A lysine on one helix of the target, an AsnC family transcriptional regulator from Thermoprotei, stands out in this binding site: it offers both a positive charge and a hydrocarbon stem to pack against. Nearby lie a hydrophobic patch and the exposed edge of a strand. The binder is a 79-residue miniprotein. All complexes described here are computer models, and the binding outcomes are predictions drawn from them, not measurements.

Target sequence: MSERASEIKLDHIDKKILEILQDNAKTPYAQIASQLGISEATVHLRIKKLVSMGVIKRFQAIIDPEKVGRKVTAIIGVITVPQKYSQVLKELEKMPEIVEIYDVAGEYSTILKVRVKNKEDLASLLDEIGKIDGVESTKTMYVLRVIKEDTRIKVD

Starting binder: MKEVIDVIRLFIEFMRRRREGRTRGVNLVASSGVSIKQSSGHTYYVQIGRNQVPFSDRATDEELLEIMELAIEIAKRNE

This is the structural model for those sequences.
């Protein structure tokens, strides 16, 4: 028996439900039930379980940033004074242009993904990041194009 | 303004050297402090104050112009 956190167990039905919902979260439960040979009530209870366990974090639409005016994406490495790392993270978390923040191993303390309207707004965001007490420098990797961006997770 | 002009000058010089196959060891430093330097292999960066923007010598001219445009916008904020 593990002495760590509680173990999450997913059976075959759970895994198939996750696969179907990742392809189309609007798939009707009756259709899922028919595909899996189970009752619609069972599908509903399994999805409720998957949400309550935190396996399904949330349901949300995936939008194309460019079609809503966010035409520029960048990956930003931030170099931070070690003593001020927590403070910098707290400030970065408040910035809505920053959609991903990673605490990474290596020379950078933090890797950010940002989505902004244009290069002028990217420059403005870099200025705001640079004003955070503890930020020494940034390296901005301008995304020239996105080849693949896929949120699906293989469940086997 | 001085940093903006230097960004443009350094990118023009980098693109010229690239056409001639002369980017190895590039260390272009302008009087404003803007610089373009090689970091490793095919990777270079423009430095503008505390901001670096990396790019590749394998980038197309169009892609380098995108990077230069970002660098110009960064430089404008330092003036």
């Amino acid at each position: 028996m593990s002495e760590r956190a509680s173990e999450i167990k997913l059976d075959h039905i759970d895994k198939k439900i996750l696969e179907i919902l990742q392809d189309n979260a609007k798939t009707p439960y009756a259709q899922i039930a028919s595909q899996l040979g189970i009752s619609e009530a069972t599908v509903h209870l399994r999805i409720k379980k998957l949400v309550s366990m935190g396996v399904i974090k949330r349901f949300q639409a995936i939008i194309d940033p460019e079609k809503v005016g966010r035409k520029v994406t960048a990956i930003i490495g931030v170099i931070t004074v070690p003593q001020k790392y927590s403070q910098v993270l707290k400030e970065l978390e408040k910035m809505p242009e920053i959609v991903e923040i990673y605490d990474v191993a290596g020379e950078y303390s933090t890797i950010l993904k940002v989505r902004v309207k244009n290069k002028e707004d990217l420059a403005s965001l870099l200025d705001e990041i640079g004003k955070i007490d503890g930020v020494e420098s940034t390296k901005t990797m301008y995304v020239l194009r996105v080849i693949k961006e896929d949120t699906r997770i293989k469940v086997d | 303004m001085k940093e903006v002009i230097d960004v443009i000058r350094l990118f023009i010089e980098f693109m010229r050297r690239r056409r001639e196959g002369r980017t190895r060891g590039v260390n272009l430093v302008a009087s404003s402090g803007v610089s373009i330097k090689q970091s490793s292999g095919h990777t270079y960066y423009v430095q503008i104050g505390r901001n670096q923007v990396p790019f590749s010598d394998r980038a197309t001219d169009e892609e380098l112009l995108e990077i230069m445009e970002l660098a110009i916008e960064i430089a404008k904020r330092n003036e």

Binder residues 50 to 54 run alongside the target strand, pairing with the backbone of T138 and T140. The binder's second helix sets I67, L70 and I74 against the patch formed by target L122, A123, L126 and Y142, while its E66 and E69 form salt bridges with the lysine, K119.

## V53H

Binder V53, in the pairing strand, only grazes target T140. Is V53H worth making?

Probably not; binding is predicted to fall sharply. The model finds no reliable placement for this mutant, so there are no new contacts to interpret. A larger, polar ring may fit poorly where valine supports the strand.

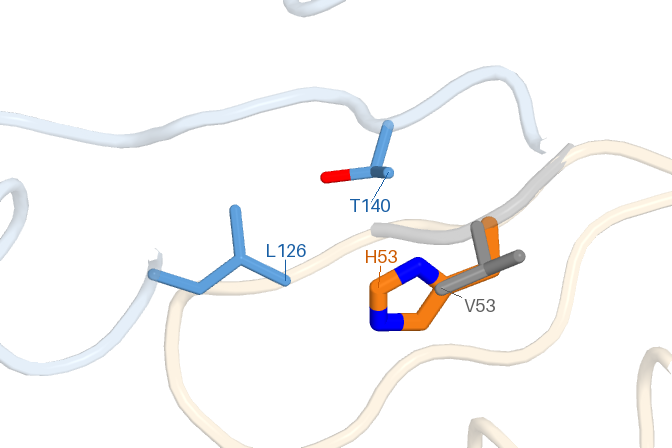
V53H beside target L126 and T140, with the old side chain gray, the new one orange and target residues blue. The close-ups each come from a single predicted structure, whose polar contacts are dashed; the text counts only contacts that most of the models share.

## I12L

I12, in the binder's first helix, has no consistent contact with the target. Is I12L a gain or a loss?

Seemingly neither; the prediction is a wash. Leucine also stays off the target, and although binder R77 picks up packing against target D127, this mild swap appears to matter little. The edit is not kept.

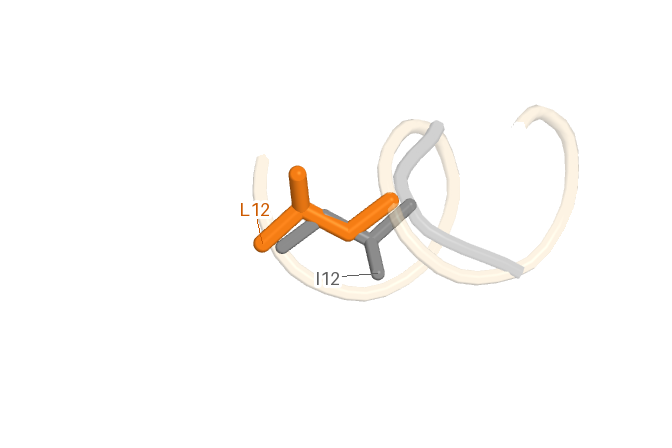
I12L, with no target residue near enough to be drawn.

## L70R

L70, on the binder's second helix, nestles against target K119, L122 and Y142. Is L70R harmful or helpful?

Very harmful, by prediction, and the mutant has no dependable bound arrangement. Arginine probably forces a charge into a largely hydrophobic spot, next to the already positive K119. Leucine stays.

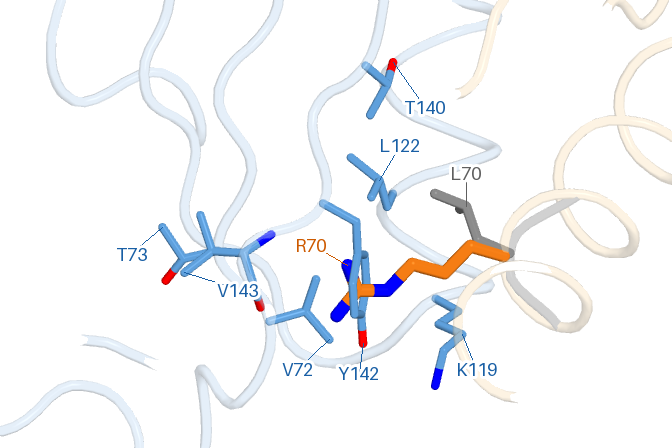
L70R laid onto the earlier design's pose, among target residues including K119, L122 and Y142.

## P54F

Binder P54 rests against K139, T140 and M141 of the target strand. What effect does P54F have?

A neutral one: predicted binding is about the same. Phenylalanine keeps only the K139 packing but adds a backbone hydrogen bond with T140, plausibly through the amide hydrogen that proline lacks. Gain and loss may cancel, and the edit is set aside.

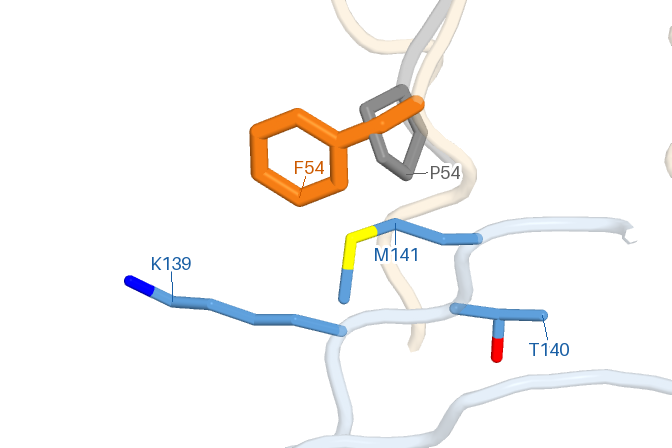
P54F alongside target K139, T140 and M141.

## R77H

R77, on the binder's second helix, touches target A123 and S124 and forms a salt bridge with D127. Does R77H raise, lower or preserve binding?

It is predicted to preserve it. Histidine keeps the packing and loses the salt bridge, which suggests that this charge pair contributes little. The starting binder remains the best design so far.

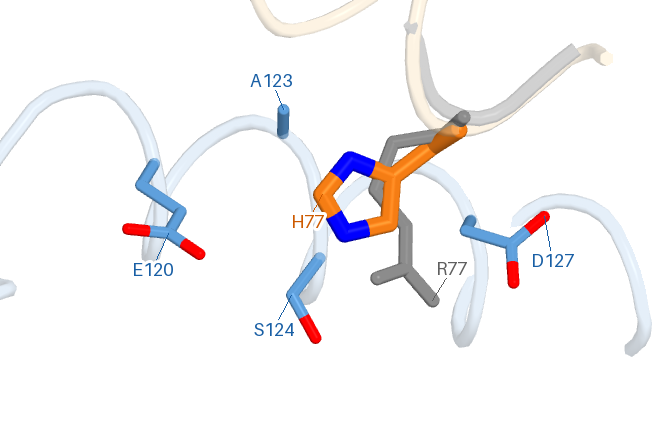
R77H near target E120, A123, S124 and D127.

## N51H

N51, in the binder's pairing strand, hydrogen-bonds to target T138. Is N51H worth a try?

Probably, yes. A gain in binding is predicted. Histidine keeps that bond and also reaches target L126, so its ring likely adds packing without sacrificing the polar contact. Meanwhile binder R77 trades its salt bridge with target D127 for packing there, and gains hydrogen bonds to S124 and the E120 backbone. This mutant becomes the best design so far.

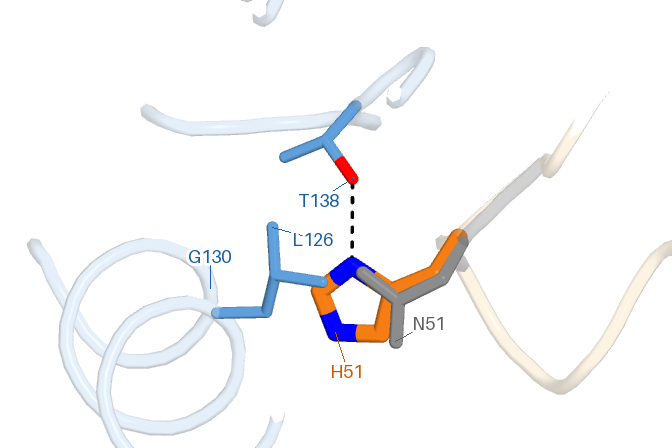
N51H with target L126, G130 and T138.

## I74L

Binder I74 lies against A123 and L126 on the target helix. Is I74L a gain or a loss?

Seemingly a loss, as modelled against the N51H design. Leucine touches the same residues, though binder R77 loses its hydrogen bond to target S124. The contacts explain little, but isoleucine's branching may seat the helices together better. Isoleucine stays.

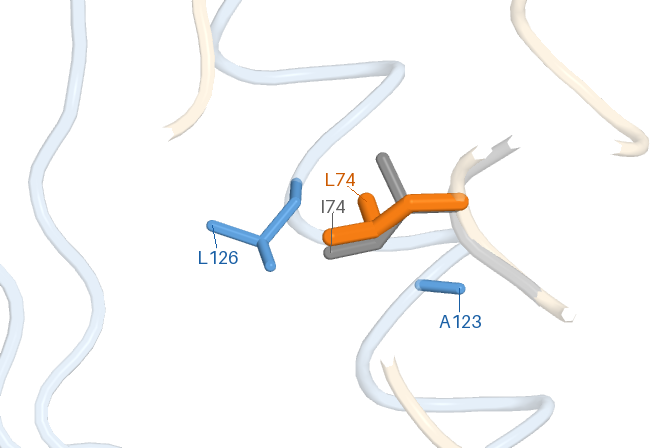
I74L facing target A123 and L126.

## R77K

Binder R77 now touches target A123 and D127 and hydrogen-bonds to S124 and the E120 backbone. Does R77K harm or help the complex?

Neither; the prediction is roughly neutral. Lysine gives up the E120 bond but keeps the one to S124 and lies along A123, S124 and D127. Another long, positive side chain apparently does much the same job. The edit is not carried forward.

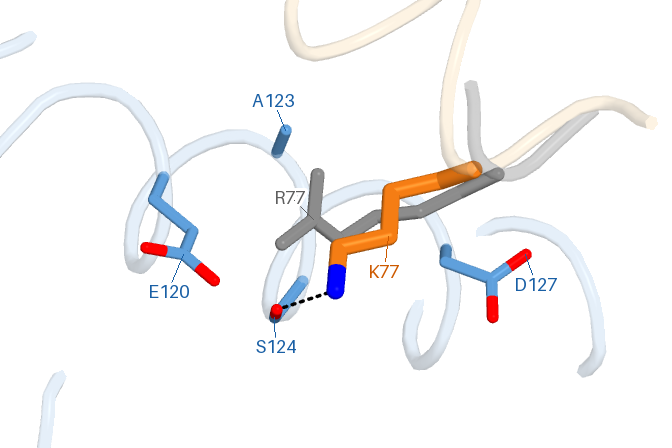
R77K beside target E120, A123, S124 and D127.

## R50E

From a binder loop, R50 hydrogen-bonds to the backbone of target G130 and V135, touches G130 and S137, and pairs its own backbone with T138. How does R50E affect binding?

Unfavourably: predicted binding suffers. Glutamate retains the T138 pairing and G130 packing but loses the bonds to G130 and V135. Their carbonyl oxygens probably need a hydrogen-bond donor, which a carboxylate cannot supply. The edit is dropped.

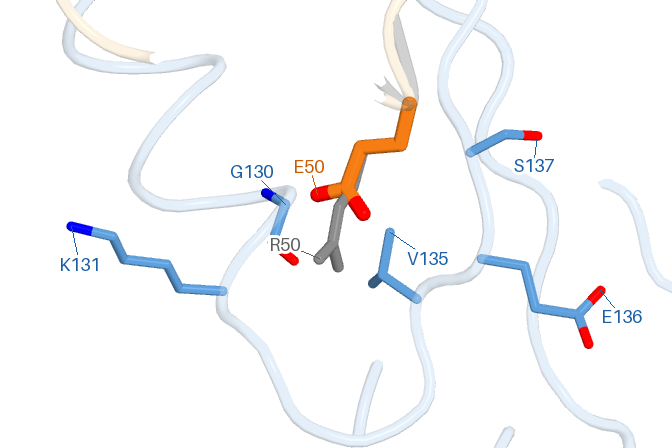
R50E near target G130, K131, V135, E136 and S137.

## E73D

E73, on the binder's second helix, leans on target K119 and E120, despite sharing the latter's negative charge. Does E73D raise, lower or preserve binding?

It lowers it, in the model. Aspartate gains a hydrogen bond to the E120 backbone but loses the K119 packing, and the like charges remain close. Binder R77 also loses its bonds to target E120 and S124. The shorter chain seems to give up reach without easing repulsion, so glutamate stays.

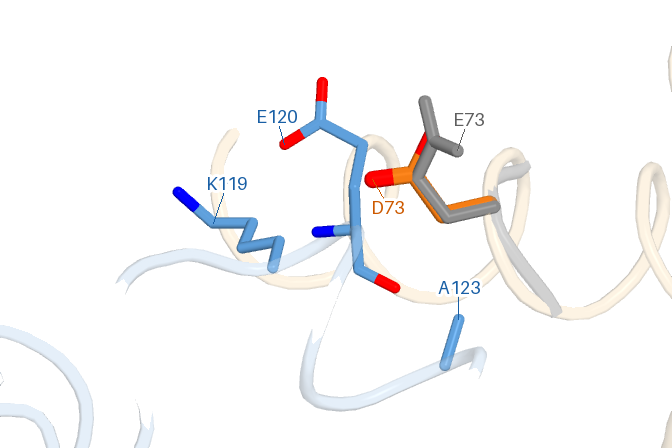
E73D with target K119, E120 and A123.

## H51F and E73K

Binder H51 touches target L126 and bonds to T138, while binder E73 sits against target K119 and E120. Are H51F and E73K worth making together?

Probably not; a large fall in binding is predicted. Phenylalanine meets L126 and G130 but cannot make the T138 bond. Lysine keeps the packing at 73 and forms a salt bridge with E120, while binder R77 swaps its hydrogen bonds for a salt bridge with target D127. The lost hydrogen bonds may outweigh the new charge pairs, but neither edit can be blamed alone. Both are dropped.

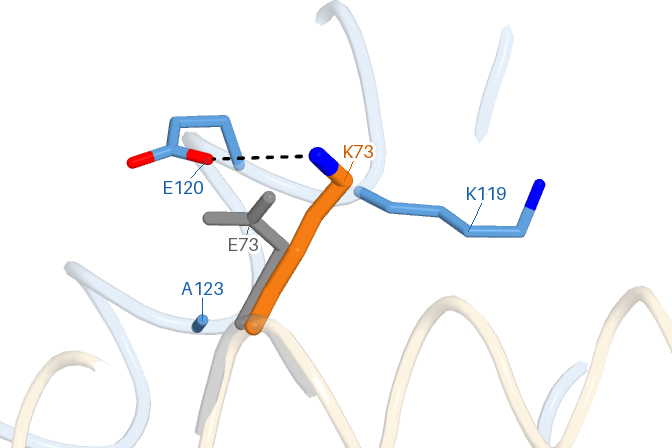
E73K beside target K119, E120 and A123.

## E66A and I74E

Binder E66 packs and forms a salt bridge with target K119, and binder I74 covers target A123 and L126. Is E66A with I74E a gain or a loss?

Seemingly a heavy loss, with no trustworthy complex predicted. Alanine removes a charge pair, and glutamate would bring a charge onto a hydrophobic surface. Either or both could be responsible, and neither is kept.

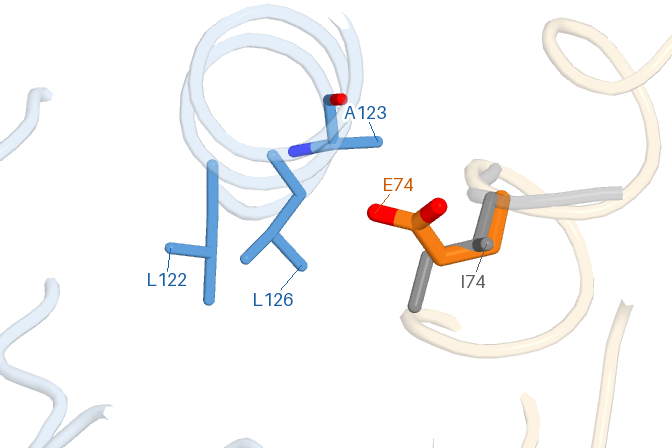
I74E with target L122, A123 and L126.

## I74V and R77G

Binder I74 contacts target A123 and L126; a turn along the helix, binder R77 engages target E120, A123, S124 and D127. Are I74V and R77G together harmful or helpful?

Harmful, according to the prediction. Valine reaches A123 but not L126, and glycine merely brushes D127. Thinner packing is a likely cause, and glycine may also loosen the helix, though the two effects cannot be separated. The N51H design remains the best so far.

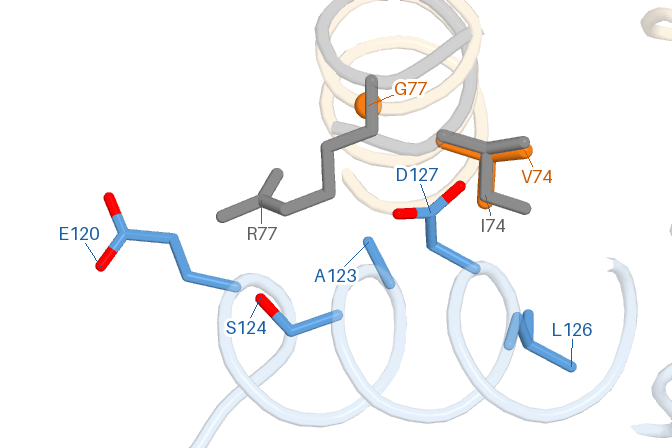
I74V and R77G opposite target E120, A123, S124, L126 and D127.

## R50K

Binder R50 bonds to the target backbone at G130, V135 and T138, and rests against G130 and S137. What is the effect of R50K?

Favourable: binding is predicted to improve. Lysine keeps all those hydrogen bonds, and its packing shifts from S137 to E136. Its compact positive tip may fit the backbone oxygens more neatly, though such similar contacts leave the reason uncertain. R50K joins N51H in the best design so far.

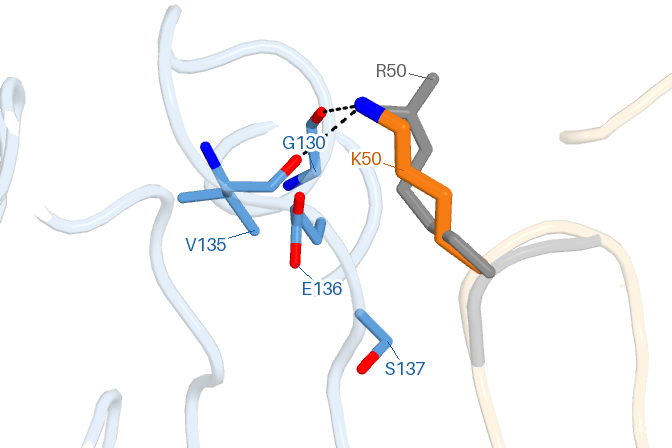
R50K among target G130, V135, E136 and S137.

## H51W

Binder H51 combines packing against target L126 with a hydrogen bond to T138. Does H51W raise, lower or preserve binding?

It is predicted to lower it greatly. Tryptophan touches L126 and D127 and bonds to the L126 backbone, but the T138 bond disappears, as does the one from binder R77 to target S124. As with the mutant containing H51F, a bigger ring seems a poor substitute for bonding to T138. Histidine stays.

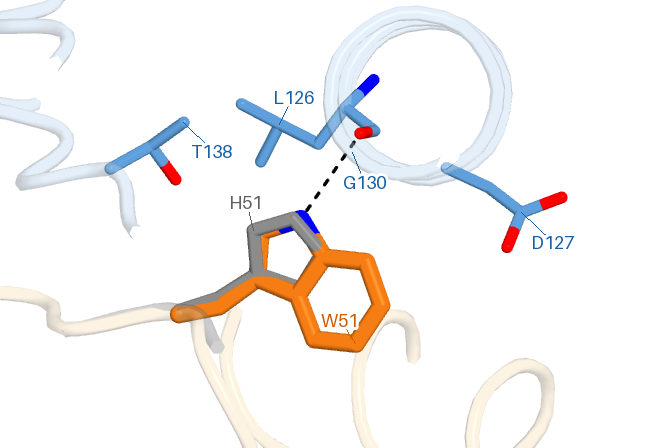
H51W near target L126, D127, G130 and T138.

## K50N

Binder K50 reaches the backbone of target G130 and V135 with hydrogen bonds and lies against G130 and E136. Is K50N a gain or a loss?

Seemingly a loss in predicted binding. Asparagine keeps the backbone pairing with target T138, bonds to the E136 backbone and touches S137, but lets go of G130 and V135. A donor here apparently needs length too, and perhaps positive charge. Lysine stays.

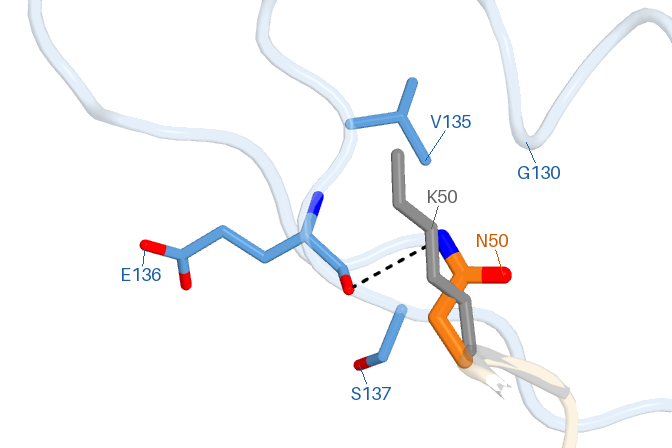
K50N beside target G130, V135, E136 and S137.

## I12D and P54F

Binder I12 makes no lasting target contact, while binder P54 meets target K139, T140 and M141. Is I12D with P54F harmful or helpful?

Helpful, the model predicts, and both edits are kept. Aspartate stays off the target, and phenylalanine again touches K139 and forms a backbone hydrogen bond with T140. Binder H51 gains packing against target T138, while binder E73 loses contact with target K119. Longer strand pairing may contribute, but P54F alone is neutral in the starting binder and I12D is untested alone, so the source of the gain is unresolved.

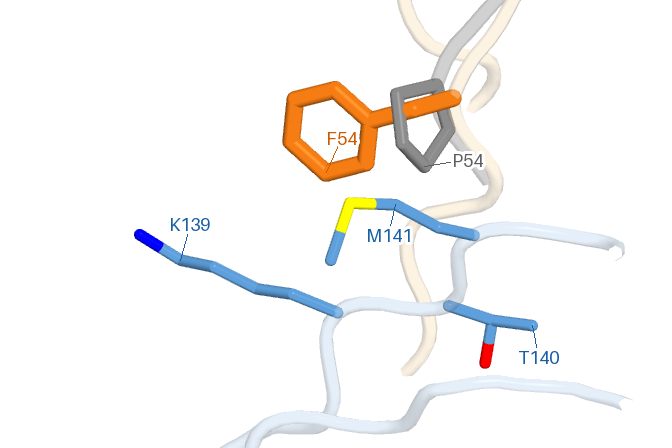
P54F against target K139, T140 and M141.

## What does this target want from a binder?

The best design overall carries I12D, R50K, N51H and P54F. It is predicted to bind far better than the starting binder, and its interface is modelled with confidence.

Final binder: MKEVIDVIRLFDEFMRRRREGRTRGVNLVASSGVSIKQSSGHTYYVQIGKHQVFFSDRATDEELLEIMELAIEIAKRNE

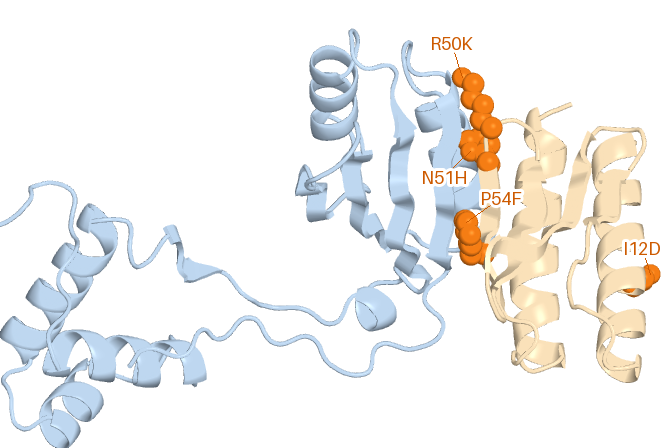
The whole final complex, with the target pale blue, the binder pale orange and side chains that differ from the start as orange spheres.

Along the target strand, the predictions favor backbone pairing with T138 and T140 through binder positions 50, 52 and 54. Position 50 does best with a long, positive donor that reaches the backbone of target G130 and V135, with lysine ahead of arginine. Position 51 favors histidine, which both bonds to target T138 and touches L126.

On the binder helix, the favored design sets leucine at 70 and isoleucine at 74 against the hydrophobic patch, with glutamates at 66 and 69 beside target K119. Glutamate is preferred to aspartate at 73. Position 77 is more forgiving, accepting lysine or histidine with little predicted change.

The predictions argue against histidine at 53, arginine at 70, tryptophan at 51, shorter or acidic side chains at 50, and even leucine at 74. A smaller or charged residue at 74 also looks risky, though that evidence comes only from paired edits.